# Reading a minibinder interface on a viral peptidyl-tRNA hydrolase

A phenylalanine sits on a strand of this viral peptidyl-tRNA hydrolase, within a site framed by helices and loops. Facing it is a 75-residue minibinder with two helices.

Target sequence: MGERTLPERTGTTKEELERMASQIKSNPEEIIGKAYILLRKDLEMPEGKLAAQAGHAMDLLWDYMRTDASDEEIEEFDKWHDSGRRKIILRLKDESDMIKINNKLIEEGFKPHLIYDYGINFFDGLTFTGLVLLSTKEVKTLKRVRVY

Starting binder: MSEKERYRELQRLAQKYAQAAYAIYKELKDSNDGDPDAYAELKQRLDELRKAMQEALEYLYEAYYEEREERRRRQ

Every structure and binding outcome here comes from prediction, and none from experiment. Each round alters the best design so far, called the reference, and compares the variant with it. Substitutions always belong to the binder.

## Round 1: Q15E+Y65M

Gln15, on binder helix 1, hydrogen-bonds to the target's Asn102 and Pro112 backbone. Tyr65, on helix 2, has no lasting target contact. True or false: Q15E+Y65M is predicted to favor binding.

Result: False; it is predicted to disfavor binding, and the reference stands. The variant cannot be placed reliably on the target. Glutamate lacks the amide hydrogens that a backbone carbonyl accepts, a plausible cause, although Y65M may contribute.

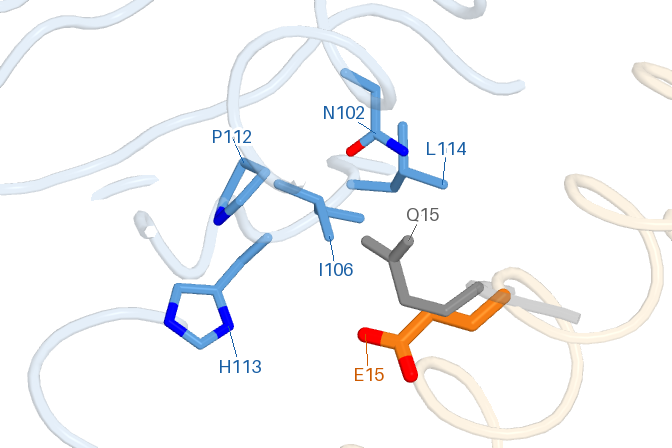
Q15E overlaid on the reference pose near Asn102 and Pro112, with the old side chain gray, the new one orange and target residues blue. Each close-up shows one of several predicted models, with close polar atoms joined by dashes; some don't hold up in repeat predictions, and the text doesn't count them.

## Round 2: Y22I

Tyr22, on binder helix 1, lies against Ile99, Lys100 and Asn103 of a target helix. Would the Y22I variant be expected to bind better or worse?

Result: Worse than the reference, so Tyr22 stays. No dependable binding arrangement emerges. A short, branched isoleucine probably cannot cover the surface that the flat ring spans.

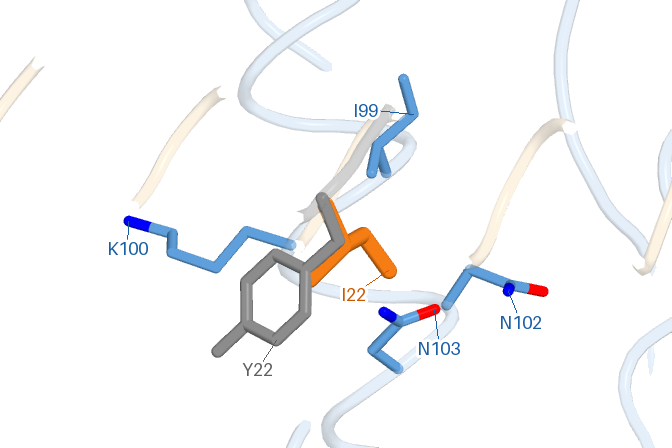
Y22I overlaid on the reference pose beside the target's Ile99, Lys100 and Asn103.

## Round 3: Q11R+A23V

Both positions are on binder helix 1. Gln11 touches the target's His113 and hydrogen-bonds to its Leu114 backbone, while Ala23 makes no consistent contact. How would you describe the predicted impact of Q11R+A23V on binding?

Result: Positive, most likely, and the variant becomes the reference. Arg11 rests against the target's Tyr64, hydrogen-bonds to Thr67 and forms a salt bridge with Asp68. Val23 remains uninvolved, and binder Ala14 loses touch with target Phe128. The long cation reaching an acidic partner is the likelier source of the gain, though neither substitution is tested alone.

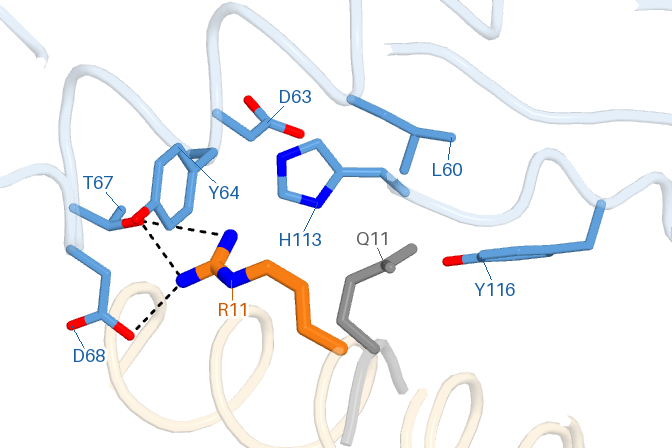
Q11R among the target's Tyr64, Thr67, Asp68 and His113.

## Round 4: R50A

Arg50, on binder helix 2, forms a salt bridge with the target's Glu95. Briefly: R50A and predicted binding?

Result: Impairs it greatly, and Arg50 is kept. The modelled complex becomes uncertain. Alanine has neither the charge nor the reach to pair with Glu95, which suggests that this salt bridge helps anchor helix 2.

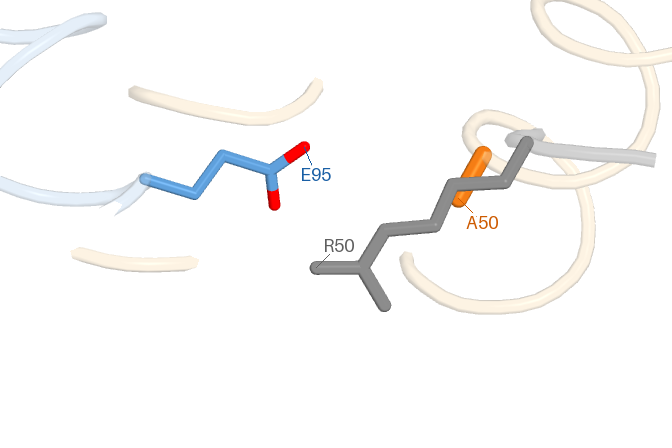
R50A overlaid on the reference pose opposite the target's Glu95.

## Round 5: A18V+R71H

Ala18, on binder helix 1, only grazes the target's Ile99, Asn102 and Leu114. Arg71, on helix 2, has no regular partner on the target. Would the A18V+R71H variant be expected to bind less well than the reference?

Result: Yes, much weaker binding is predicted, and both substitutions are dropped. The variant finds no convincing position. Valine may crowd a space that just fits a methyl group, but this pair cannot rule out an effect of R71H.

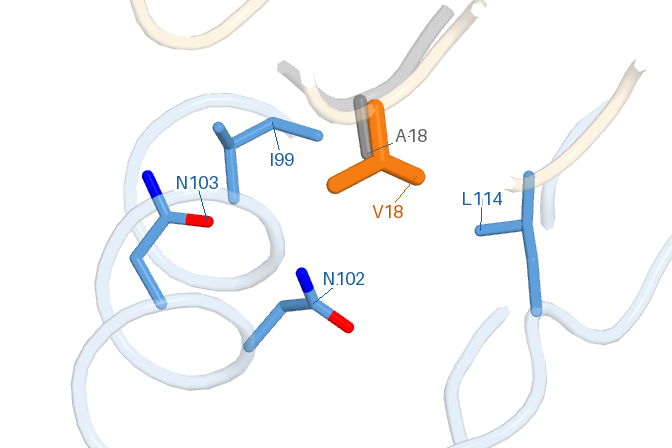
A18V facing the target's Ile99, Asn102 and Leu114.

## Round 6: R11Y

The binder's Arg11 engages Tyr64, Thr67 and Asp68 on the target. True or false: R11Y is predicted to favor binding.

Result: False; it is predicted to disfavor binding strongly, so Arg11 remains. No trustworthy pose is found. Losing the salt bridge is probably only part of the cause, since the uncharged Gln11 also supported an interface. A rigid ring may fit poorly where flexible polar chains can adjust.

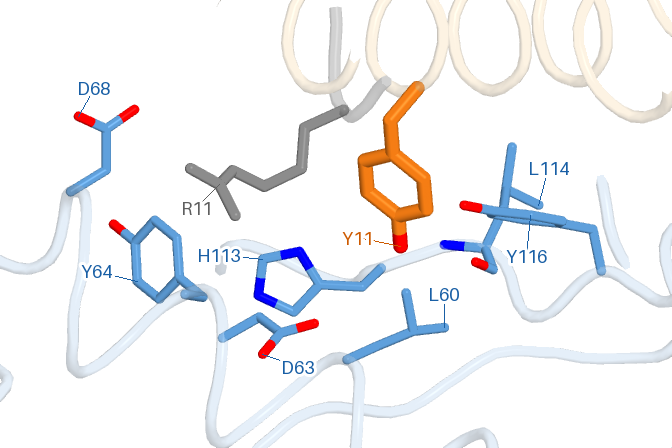
R11Y overlaid on the reference pose near the target's Tyr64, Asp68 and His113.

## Round 7: A18F

The binder's Ala18 sits in light contact with the target's Ile99, Asn102 and Leu114. Would the A18F variant be expected to bind better or worse?

Result: Far worse than the reference, which keeps Ala18. The variant has no well-defined place on the target. Taken with round 5, this suggests that the helix approaches too closely here to admit a larger side chain.

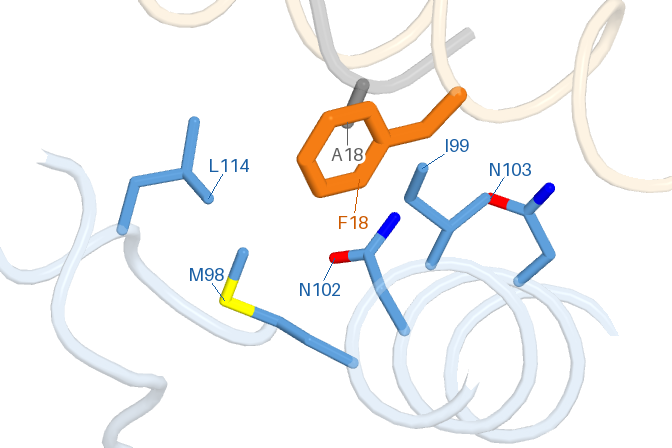
A18F beside the target's Ile99, Asn102, Asn103 and Leu114.

## Round 8: Q54K

Gln54, on binder helix 2, leans on Leu126 in a target loop. How would you describe the predicted impact of Q54K on binding?

Result: Positive, most likely, and Lys54 is carried forward. It still touches Leu126. Nearby, binder Glu58 now meets Leu126 and hydrogen-bonds to its backbone, while binder Leu57 gains contact with Phe128. Lysine may suit a loop bearing the acidic Asp124 and help the helix settle, although no new salt bridge appears.

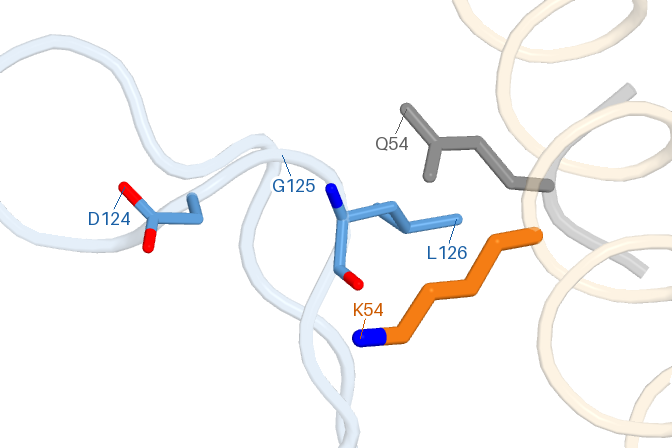
Q54K next to the target's Asp124, Gly125 and Leu126.

## Round 9: L57M

Leu57, on binder helix 2, rests on the target's Leu126 and Phe128. Briefly: L57M and predicted binding?

Result: Improves it, giving a new reference. Met57 keeps both partners and also reaches the target's Tyr116, which binder Leu10 now touches too. The longer, unbranched side chain probably molds better to this largely aromatic patch.

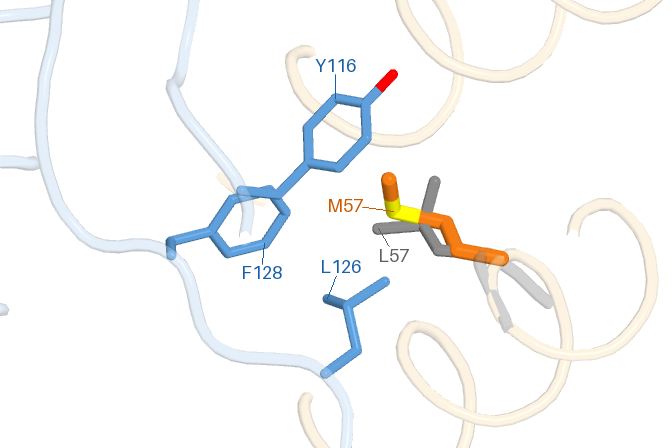
L57M against the target's Tyr116, Leu126 and Phe128.

## Round 10: Y7E+Y17E

On binder helix 1, Tyr7 contacts the target's Asp63. Tyr17 lies against the target's Phe128 and Glu95, hydrogen-bonding to the latter. Would the Y7E+Y17E variant be expected to bind less well than the reference?

Result: Yes, far weaker binding is predicted, and both tyrosines stay. The pose can no longer be modelled with confidence. Each substitution removes a ring and puts a negative charge near an acidic target residue, so either could be responsible.

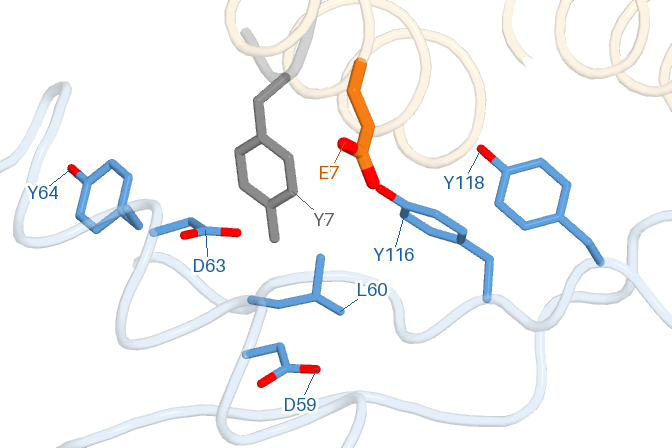
Y7E overlaid on the reference pose near the target's Asp59, Leu60 and Asp63.

## Round 11: M53N+Y61M

On binder helix 2, Met53 touches the target's Leu126 and Phe128, and Tyr61 touches its Tyr118. True or false: M53N+Y61M is predicted to favor binding.

Result: True, and both substitutions join the reference. Asn53 retains only Phe128, while Met61 spans Tyr116 and Tyr118. Binder Glu62 now lies against Tyr118 and hydrogen-bonds to it, and Lys54 slips off Leu126. A slimmer residue at 61 may let the helix sit closer, but the credit cannot be divided between the two changes.

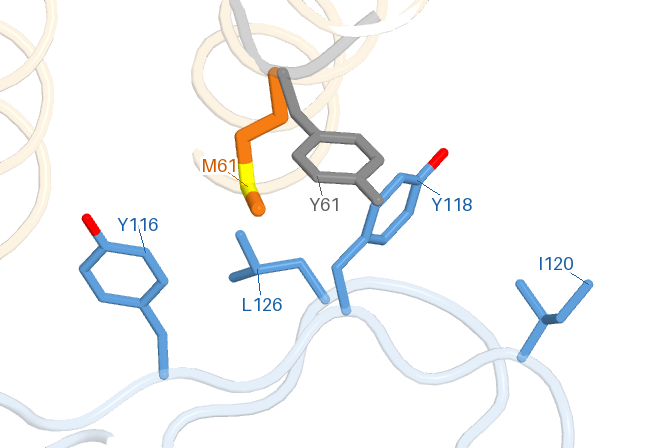
Y61M near the target's Tyr116, Tyr118 and Leu126.

## Round 12: L10I

Leu10, on binder helix 1, now just brushes the target's Tyr116. Would the L10I variant be expected to bind better or worse?

Result: Neither; about the same, so Leu10 stays. Ile10 meets Tyr116 more fully and binder Met61 reaches Leu126, but Glu62 no longer lies against Tyr118. These small shifts may cancel out.

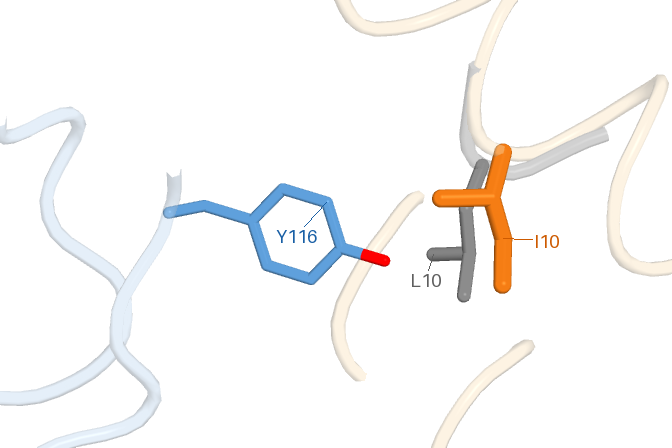
L10I beside the target's Tyr116.

## Round 13: Q15M+Y17Q

The binder's Gln15 hydrogen-bonds to the target's Asn102 and Pro112 backbone, while its Tyr17 engages Glu95 and Phe128. How would you describe the predicted impact of Q15M+Y17Q on binding?

Result: Strongly negative, most likely, and the reference is unchanged. No reliable complex is obtained. Methionine cannot reproduce the amide's hydrogen bonds, and glutamine offers Phe128 no ring. Both losses fit rounds 1 and 10, yet neither position is ever changed alone.

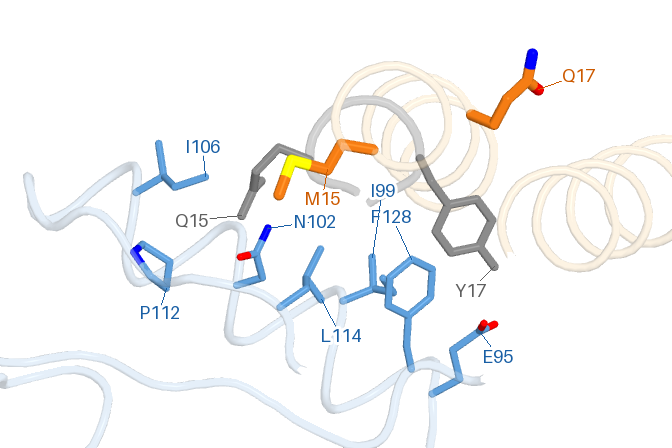
Q15M+Y17Q overlaid on the reference pose near the target's Glu95, Asn102, Pro112 and Phe128.

## Round 14: Y7M+D47E

The binder's Tyr7 rests against target Asp63, and Asp47, on helix 2, has no persistent target contact. Briefly: Y7M+D47E and predicted binding?

Result: No appreciable effect, and neither is adopted. Met7 keeps the Asp63 contact, and Glu47 gains none. Position 7 apparently needs no ring, which points to the added charge or the loss of Tyr17 as the trouble in round 10.

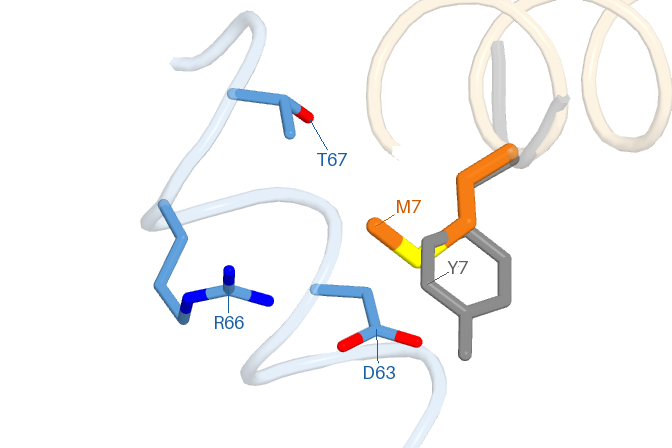
Y7M near the target's Asp63, Arg66 and Thr67.

## Round 15: K29D+E69A

Neither Lys29, on binder helix 1, nor Glu69, on helix 2, holds a steady contact with the target. Would the K29D+E69A variant be expected to bind less well than the reference?

Result: No, comparable binding is predicted, and the reference is retained. Asp29 forms a salt bridge with the target's Lys100, while Ala69 stays out of the interface. An ion pair at the rim may earn little because water competes for both charges.

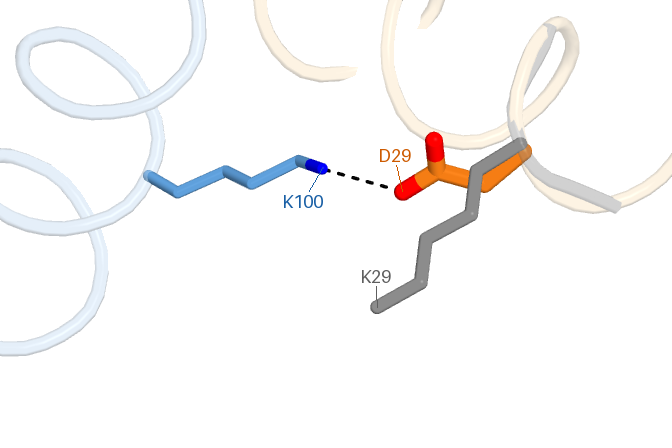
K29D opposite the target's Lys100.

## Round 16: R8F+E58I

Arg8, on binder helix 1, forms a salt bridge with target Asp68. Glu58, on helix 2, touches the target's Tyr118 and Leu126 and hydrogen-bonds to the Leu126 backbone. True or false: R8F+E58I is predicted to favor binding.

Result: False; predicted binding is about the same, and the pair is not kept. Phe8 and Ile58 touch the same partners without the polar bonds, and binder Lys54 shifts from Gly125 to Leu126. Added nonpolar contact may offset the losses, and Arg11 is still available to pair with Asp68.

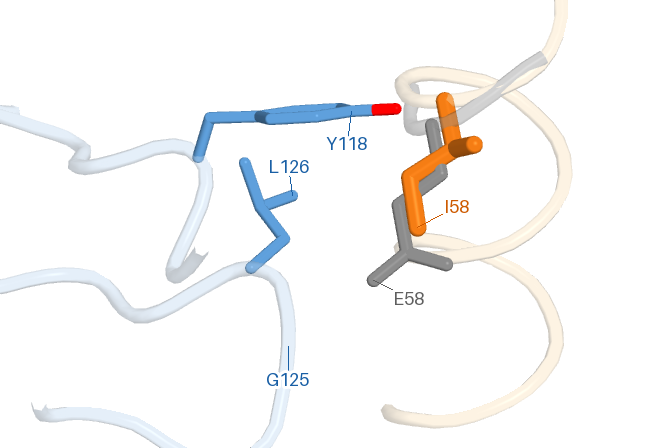
E58I beside the target's Tyr118, Gly125 and Leu126.

## What this target wants from a binder

The best design is the reference from round 11, carrying Q11R+A23V+M53N+Q54K+L57M+Y61M. It is predicted to bind far better than the starting design, with a confidently modelled interface.

Final binder: MSEKERYRELRRLAQKYAQAAYVIYKELKDSNDGDPDAYAELKQRLDELRKANKEAMEYLMEAYYEEREERRRRQ

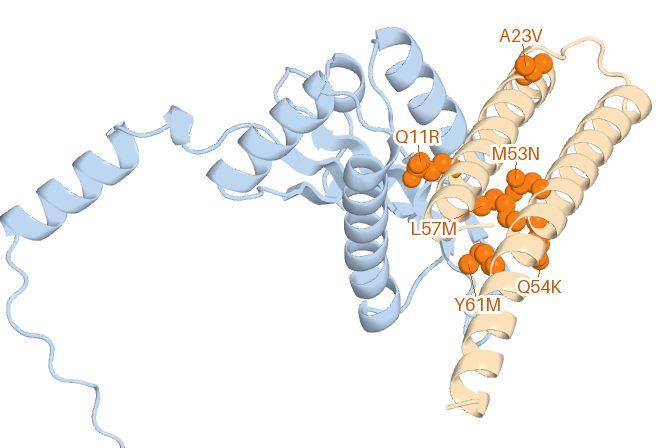
The final complex, with the target pale blue, the binder pale orange and side chains that differ from the start as orange spheres.

On binder helix 1, the predictions favor a long cation at 11 for the target's Asp68, a small alanine at 18, and tyrosine at 22 across Ile99, Lys100 and Asn103. Paired substitutions also support keeping the Gln15 amide by Asn102 and Pro112, and the Tyr17 ring by Glu95 and Phe128. Binder Tyr25 also hydrogen-bonds to Glu95 but is untested.

On helix 2, they favor arginine at 50 for the target's Glu95 and lysine at 54, which in the final design hydrogen-bonds to the Asp124 backbone. Flexible methionines at 57 and 61 suit the patch of Tyr116, Tyr118, Leu126 and Phe128, though the evidence for Met61 is shared with Asn53.

Binder positions 7, 8, 10, 29 and 58 appear to allow some freedom. The predictions argue against bulk at 18, an aromatic ring at 11, trimming Tyr22 or Arg50, and, less directly, placing acidic side chains against the target's Asp63 and Glu95.